Mutating a nanobody against a Streptomyces UbiC transcription regulator-associated protein

Target sequence: MLEVAEVLPPADVAEALNLPEGGSAVLRHQLLLMDDEPAELVKSYHPLEIARGTAITERRRITGGTPALLADLGHPPRLSVDRVSARVPTQEQYKALRLPSDLPVLRTLRVVYSDDERPIEATVMVKAGHLYELQYEFTPD

Starting nanobody sequence: QVQLVESGGGLVQAGGSLRLSCAASGFTFSSHVMAWYRQAPGKEREWVAAIDNYEGNTKYADSVKGRFTISRDNAKNTVYLQMNSLKPEDTAVYYCYVYVYEEYWGQGTQVTVSA

In silico complex, binder last:
């Protein structure tokens, strides 16, 4: 399932993309499946001036992936930052992910920056908390 | 090609109400966020309200929250601004706005609120 629309994004997305007050973005909204079961809700937001007139606005899969498309449009991805949190699911998320009751979701807000720290994409990924975990590995100083 | 035509402005006493309309053409109305701006004499144009067509989200400037309501009718390609509890400070030219490939503005409609 793929939906594409111009929207008024949530406050955290609007802030992350440095949108003016009342500013809009193009949303690409997908439900991802694993073995034919719902696994992840993905909402990708692009500033209007980046997305309008490009394949980002088309209701079809982006061949070669969004990073390559953004680079071809003059917005090369340079840095990606994830903000991960545990959340109580919304009613939409319960229905779409077919969640059992009383389970949290893992919510990731990924912001992609191009040159000059200019935000070009914000993606909200929501996963069922009982199916996913985050694993970190680092070498102590 | 893109056209926005506002109507419904006029003179009203403080505390009164007006409903502005903006008829849109030349683009796919249901695919865009629509907005209202206003410009009082001697001031810069300021954003008032916006509405999308995805989940029906609306946003309002702090100065109009609770008094103004934006709505849309996709069958008529029209966006509305219901303005209640009007104050003299709301006196301005009100503009309909859309971003398609660039910014597009209507001609504006005058709203005058007398004390």
């Amino acid at each position: 399932m793929l939906e594409v629309a111009e929207v008024l994004p949530p406050a955290d997305v609007a802030e992350a993309l440095n949108l003016p007050e009342g500013g809009s973005a193009v949303l690409r909204h997908q439900l991802l499946l694993m073995d034919d079961e719902p696994a992840e809700l993905v909402k990708s937001y692009h500033p209007l001036e980046i997305a309008r007139g490009t394949a980002i606005t088309e209701r079809r899969r982006i061949t070669g992936g969004t990073p390559a498309l953004l680079a071809d449009l003059g917005h090369p991805p340079r840095l990606s930052v994830d903000r991960v949190s545990a959340r109580v699911p919304t009613q939409e998320q319960y229905k779409a992910l077919r969640l059992p009751s009383d389970l949290p979701v893992l919510r990731t807000l990924r912001v992609v920056y191009s040159d000059d720290e200019r935000p070009i994409e914000a993606t909200v990924m929501v996963k069922a908390g009982h199916l996913y975990e985050l694993q970190y590995e680092f070498t102590p100083d | 090609q893109v056209q926005l035509v506002e109507s419904g402005g006029g003179l009203v006493q403080a505390g009164g109400s007006l409903r502005l309309s903006c008829a849109a053409s030349g683009f796919t109305f249901s695919s865009h966020v629509m907005a209202w701006y206003r410009q009082a004499p001697g001031k810069e144009r300021e954003w008032v309200a916006a509405i999308d067509n995805y989940e029906g989200n609306t946003k309002y400037a702090d100065s109009v929250k609770g008094r103004f309501t934006i709505s849309r009718d996709n069958a008529k390609n029209t966006v509305y601004l219901q303005m209640n509890s009007l104050k003299p400070e709301d006196t301005a030219v009100y503009y309909c706005y859309v971003y398609v490939y660039e910014e597009y503005w209507g001609q504006g409609t005058q709203v005058t609120v007398s004390a």

The target was a UbiC transcription regulator-associated domain-containing protein from Streptomyces. The site lay along its strand from Glu3 to Val7 and the loop residues Leu8 and Pro9, with Leu27, His29, Lys43, Leu48 and Arg52 also in reach. In the starting nanobody, CDR1 met the strand around target Glu6, CDR2 covered target Val7, Leu8 and their surroundings, and CDR3 touched target Leu48 and Arg52. Framework Trp47 rested against target Glu21 and Gly22.

Residues are numbered sequentially along each chain, not by an antibody scheme, and every mutation was made in the binder. All structures and outcomes came from computational prediction, and none was measured in an experiment.

Trial 1 changed asparagine 53 to serine and tyrosine 99 to serine, and predicted affinity went up. Position 53 made no steady target contact in either form. Ser99 lay against target Leu48, as the tyrosine had, and added a hydrogen bond to target Arg52, which lost its bond to the backbone of binder Val100. Binder Ser31 also gained a backbone-to-backbone hydrogen bond with target Glu6. Neither mutation could be credited alone, and both entered the running best.

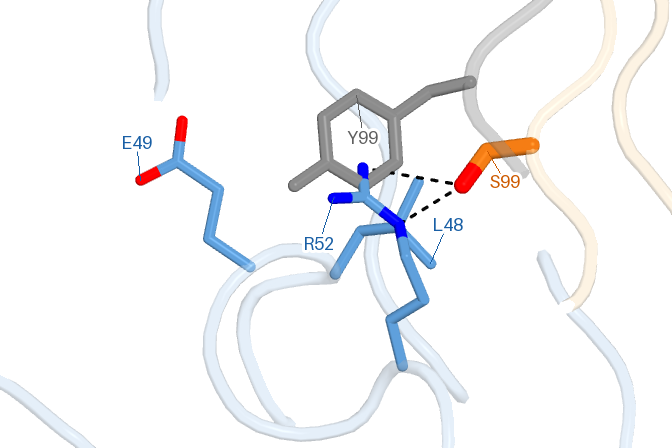
Tyrosine 99 (gray) to serine (orange), with target Leu48, Glu49 and Arg52 in blue. Only one of the repeated predictions is pictured each time, with dashes for its possible hydrogen bonds; only those that persist from model to model count as bonds in the text.

Trial 2 examined isoleucine 51 to lysine together with lysine 59 to phenylalanine. Predicted binding was greatly diminished. Ile51 had only grazed target Leu8, while Lys59 had packed against it. The variant could not be placed reliably on the target, so its contacts could not show which mutation was responsible.

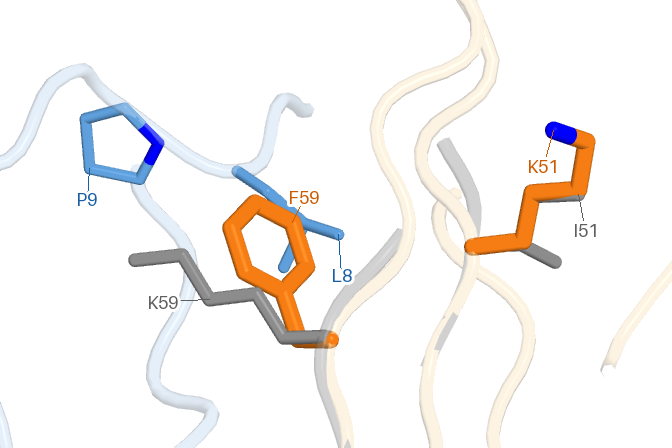
Isoleucine 51 to lysine and lysine 59 to phenylalanine, overlaid on the earlier pose beside target Leu8 and Pro9.

In trial 3, asparagine 57 to aspartate came out far behind the running best in the prediction. Asn57 had touched target Leu8 and hydrogen-bonded to its backbone, and the variant had no dependable pose. Aspartate has nearly the same shape but is charged and lacks the amide's hydrogen-bond donor, and either difference may have mattered.

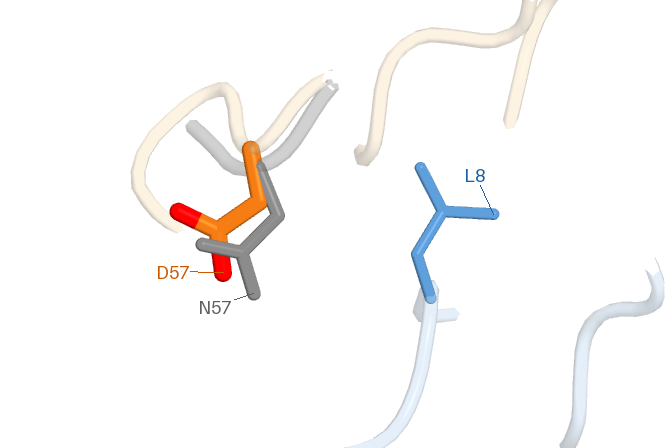
Asparagine 57 to aspartate, overlaid on the earlier pose beside target Leu8.

Trial 4 changed alanine 50 to asparagine, and predicted affinity fell sharply. The methyl group of Ala50 had sat against target Leu8. No convincing complex emerged with asparagine, suggesting that a larger, polar group fitted poorly beside the leucine.

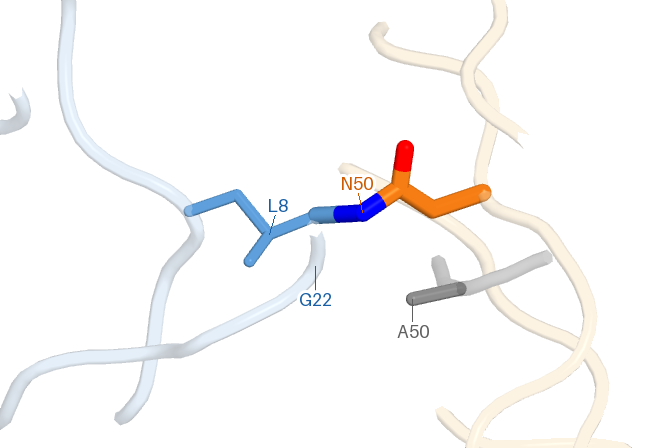
Alanine 50 to asparagine, with target Leu8 and Gly22.

Trial 5 examined glutamate 55 to tyrosine, which enhanced predicted binding. Glu55 had formed a salt bridge with target Lys43 but also lay near the like charge of target Glu92. Tyr55 packed against target Val7 and Leu27 and hydrogen-bonded to target Lys43 and Tyr45. The neutral ring probably helped by covering nonpolar surface and removing repulsion while still offering the lysine a polar partner. The mutation was carried forward.

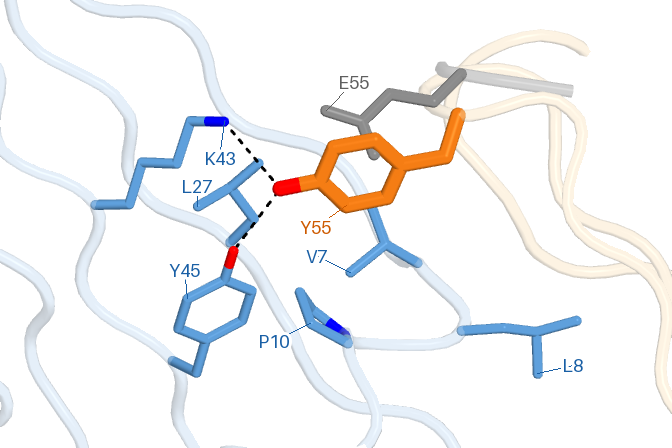
Glutamate 55 to tyrosine, with target residues including Val7, Leu27, Lys43 and Tyr45.

In trial 6, asparagine 57 to glycine was predicted to trail the running best. Glycine lost the hydrogen bond to the backbone of target Leu8 and kept only a faint contact with that residue. A new bond between binder His32 and target Glu6 apparently did not compensate. Together with the aspartate result, this pointed to a useful role for the Asn57 amide.

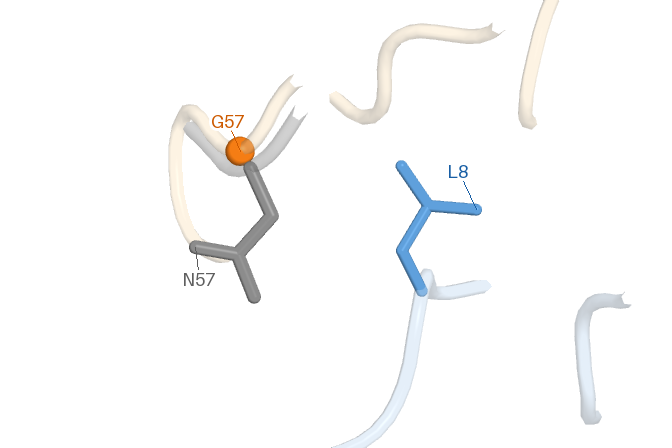
Asparagine 57 to glycine, with target Leu8.

Trial 7 changed aspartate 52 to leucine, and computed affinity dropped steeply. Asp52 had nestled against target Val7 and Leu8 and hydrogen-bonded to the Leu8 backbone. The variant found no reliable position on the target. Although those neighbors are hydrophobic, their backbone is polar, and leucine may have left it without a partner.

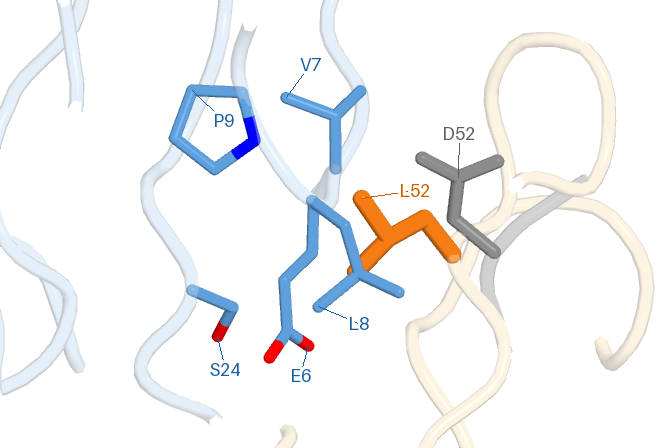
Aspartate 52 to leucine, overlaid on the earlier pose beside target Glu6 to Pro9 and Ser24.

Trial 8 examined valine 33 to methionine. Modelled binding was much weaker. Val33 had fitted among target Glu6, Val7, Leu8 and Ser24, with its backbone hydrogen-bonded to Glu6. The variant's placement was uncertain, but a plausible reading was that the longer methionine could not fit where the compact valine had.

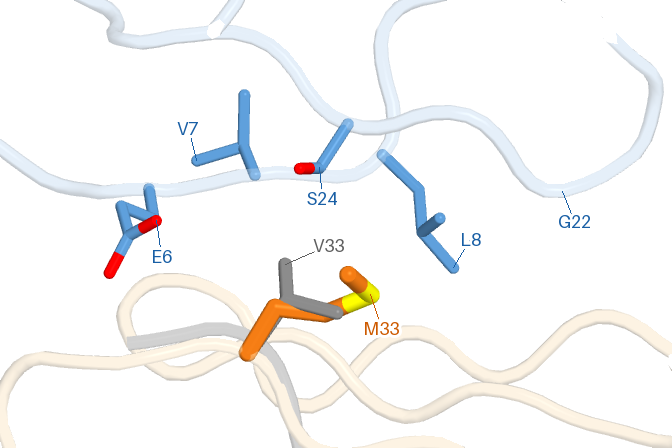
Valine 33 to methionine, with target Glu6, Val7, Leu8, Gly22 and Ser24.

In trial 9, lysine 59 to leucine came out about level with the running best in the prediction. Both side chains leaned on target Leu8, suggesting that the hydrocarbon part of lysine mattered more here than its charge. With no clear gain, Lys59 stayed.

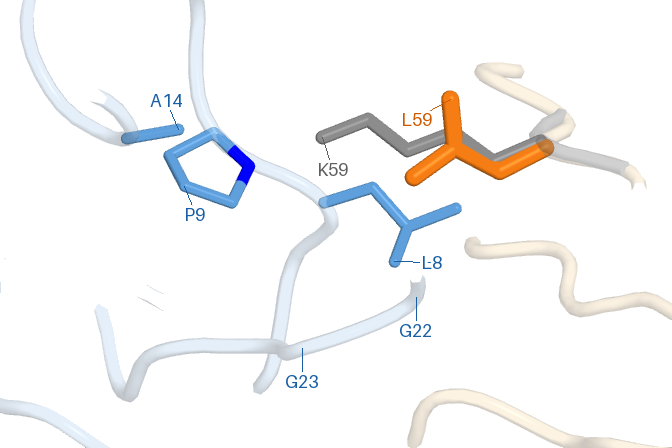
Lysine 59 to leucine, with target Leu8, Pro9, Ala14, Gly22 and Gly23.

Trial 10 changed serine 99 to glutamine, and predicted affinity went down. Gln99 kept the contact with target Leu48 and the hydrogen bond to target Arg52, but no longer packed against the arginine. Elsewhere, binder Ser31 lost its backbone bond to target Glu6 and binder Asn57 its packing against target Leu8, although binder Lys59 gained a bond to the backbone of target Pro9. The longer side chain may have shifted how the nanobody sat.

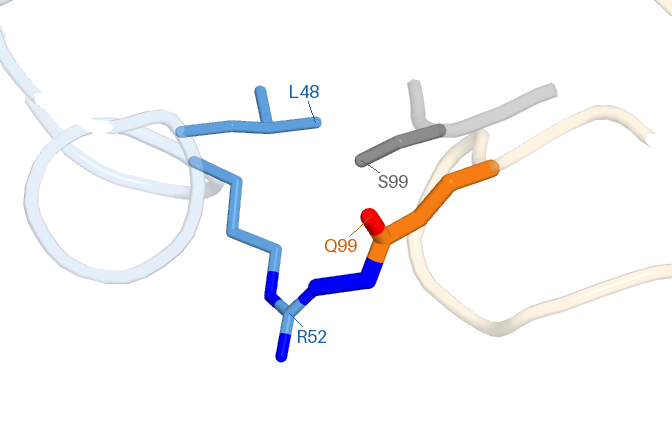
Serine 99 to glutamine, with target Leu48 and Arg52.

Trial 11 examined aspartate 52 to asparagine, which severely diminished predicted binding. No trustworthy pose remained, even though asparagine preserves both size and polarity. The hydrogen bond from Asp52 to the backbone of target Leu8 may have depended on the charged carboxylate, a stronger acceptor than an amide.

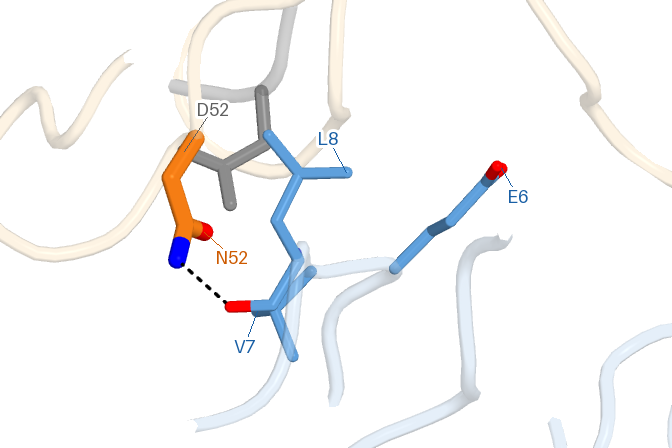
Aspartate 52 to asparagine, with target Glu6, Val7 and Leu8.

In trial 12, serine 31 to tyrosine was predicted to come out ahead of the running best. Tyr31 kept the backbone-to-backbone bond with target Glu6, added packing against target Val4 and Ala5, and hydrogen-bonded to the backbone of target Thr57. Binder His32 gained a bond to target Glu6, while binder Asn57 lost its bond to target Leu8. The ring seemed to extend the interface without disturbing the backbone pairing, and the mutation was kept.

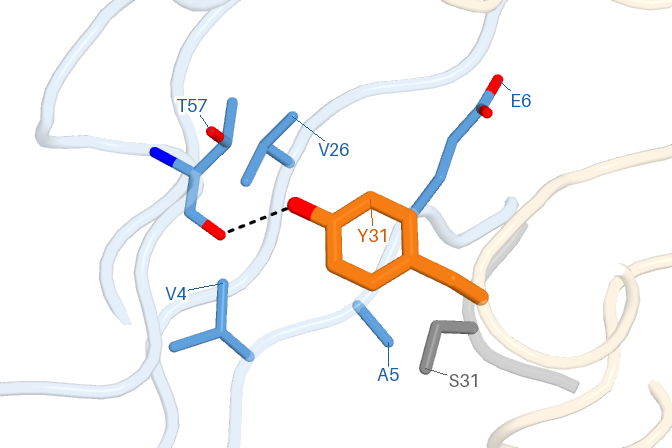
Serine 31 to tyrosine, with target Val4, Ala5, Glu6, Val26 and Thr57.

Trial 13 changed aspartate 52 to serine, and predicted affinity fell a long way. In the running best, Asp52 touched target Val7 and bonded to the backbone of target Leu8, whereas the variant could not be positioned with confidence. Leucine, asparagine and serine had all fared badly, which suggested that this position needed the carboxylate itself.

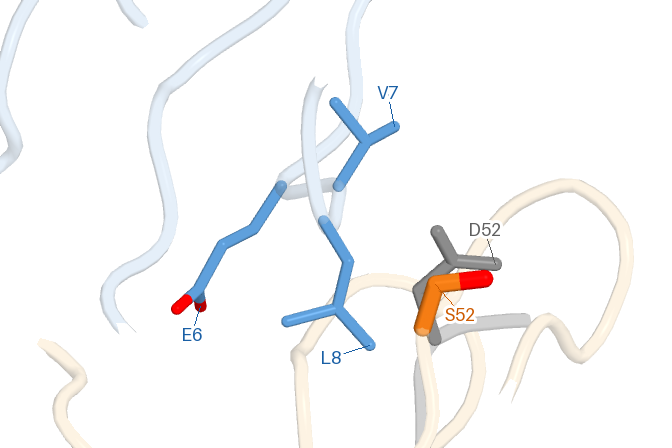
Aspartate 52 to serine, overlaid on the earlier pose beside target Glu6, Val7 and Leu8.

Trial 14 examined tyrosine 54 to phenylalanine. Computed binding was greatly reduced. The ring still lay against target Glu3, Ala5 and Val7, but the hydrogen bond to target His29 and the packing against target Leu27 were gone. The two residues differ only by a hydroxyl, which probably both supplied the bond and held the ring in place.

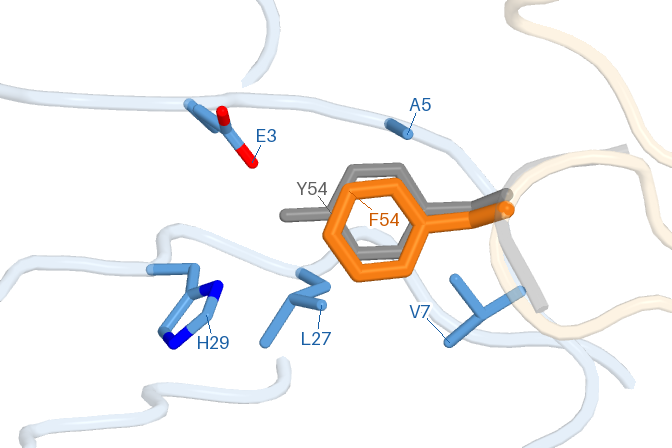
Tyrosine 54 to phenylalanine, with target Glu3, Ala5, Val7, Leu27 and His29.

In trial 15, tyrosine 31 to leucine combined with alanine 50 to aspartate finished far behind the running best in the prediction. There was no reliable complex to inspect. Leucine could not reproduce the tyrosine's side-chain bond to target Thr57, and aspartate would have put a charge against target Leu8. The earlier asparagine result cast suspicion on position 50, but the two effects were not separated.

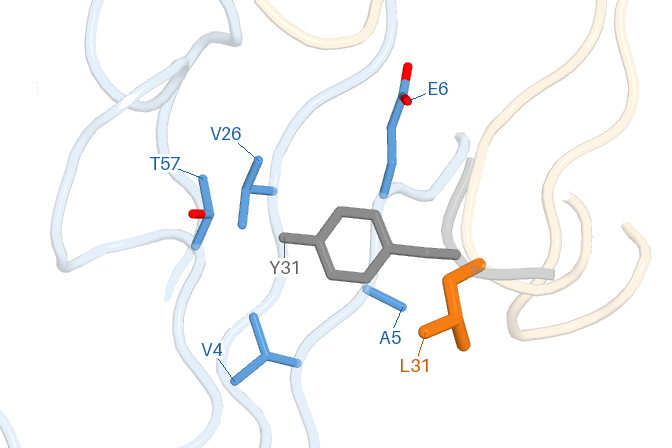
Tyrosine 31 to leucine, overlaid on the earlier pose beside target Val4, Ala5, Glu6, Val26 and Thr57.

Trial 16 changed serine 99 to glycine, and predicted affinity stayed about the same. Gly99 gave up the contacts with target Leu48 and Arg52 and only brushed target Glu6. That glutamate lost its hydrogen bonds to binder Tyr31, His32 and Val33 and bonded instead to the backbones of binder Val100 and Tyr101, the latter also packing against target Ala5. One set of contacts seemed to have offset the other, so a similar outcome concealed a rearranged interface. Ser99 was retained.

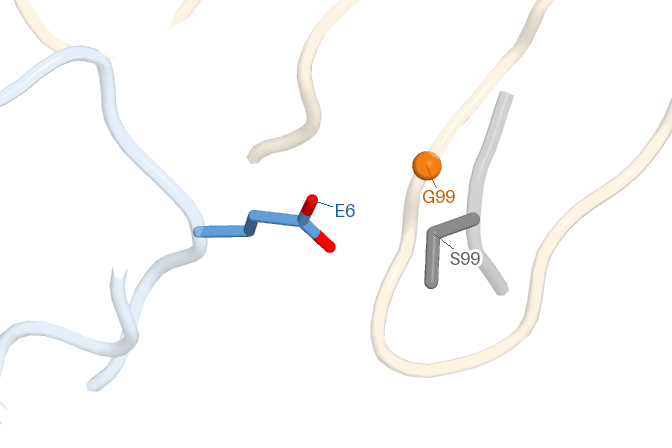
Serine 99 to glycine, with the earlier binder overlaid on the new pose beside target Glu6.

Trial 17 examined tyrosine 55 to leucine, which strongly diminished predicted binding. Leu55 lost the packing against target Val7 and Leu27 and the bond to target Lys43, and scarcely reached target Glu92. Binder Tyr54 also lost contact with target Glu3 and Ala5, as did binder Asn57 with target Leu8. Hydrophobicity alone appeared insufficient, since both tyrosine and the original glutamate had offered the lysine a partner.

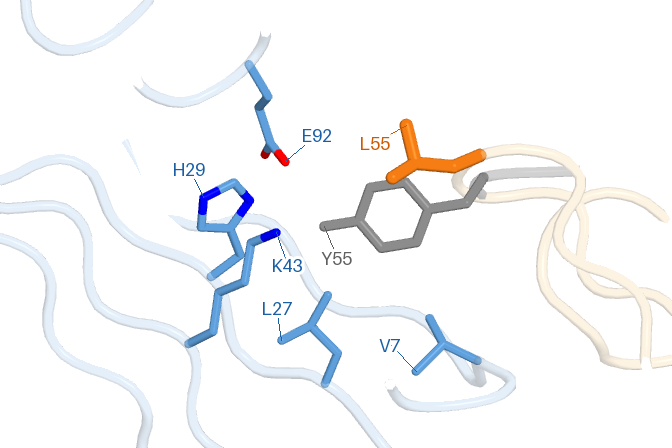
Tyrosine 55 to leucine, with target Val7, Leu27, His29, Lys43 and Glu92.

The best design overall came from trial 12 and carried serine 31 to tyrosine, asparagine 53 to serine, glutamate 55 to tyrosine and tyrosine 99 to serine. It was predicted to bind far better than the starting nanobody, and its interface was modelled with confidence.

Final sequence: QVQLVESGGGLVQAGGSLRLSCAASGFTFSYHVMAWYRQAPGKEREWVAAIDSYYGNTKYADSVKGRFTISRDNAKNTVYLQMNSLKPEDTAVYYCYVSVYEEYWGQGTQVTVSA

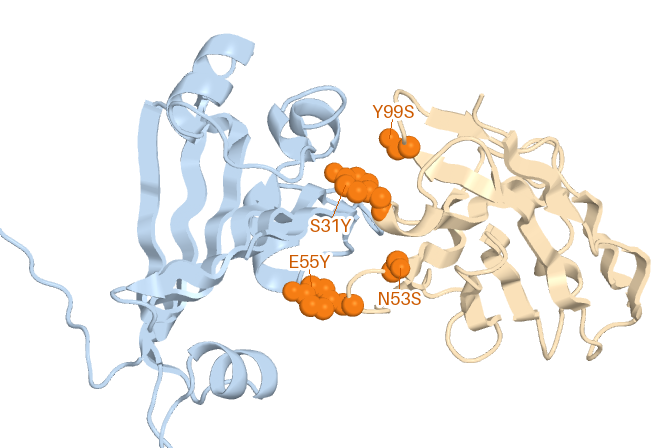
The final complex, with the target pale blue, the binder pale orange and the side chains that differ from the start as orange spheres.

The predictions favored a binder that gripped the target from Glu3 to Pro9 with CDR1 and CDR2, with the backbones of binder residues 31 and 33 bonded to target Glu6. Around target Val7 and Leu8, they preferred compact nonpolar side chains at binder positions 33 and 50, aspartate at 52 and asparagine at 57. Tyrosines at binder positions 31, 54 and 55 combined ring packing with hydrogen bonds to target Thr57, His29 and Lys43, respectively. Binder position 59 accepted lysine or leucine, and position 99 did best with a small residue.

The changes to avoid, according to the same predictions, were a longer side chain at binder position 33, a larger polar one at 50, glutamine at 99, and the loss of hydrogen-bonding groups at 54, 55 or 57. Even exchanging acid and amide at 52 or 57 was strongly disfavored, so the modelled site appeared to require matching polar chemistry as well as matching shape.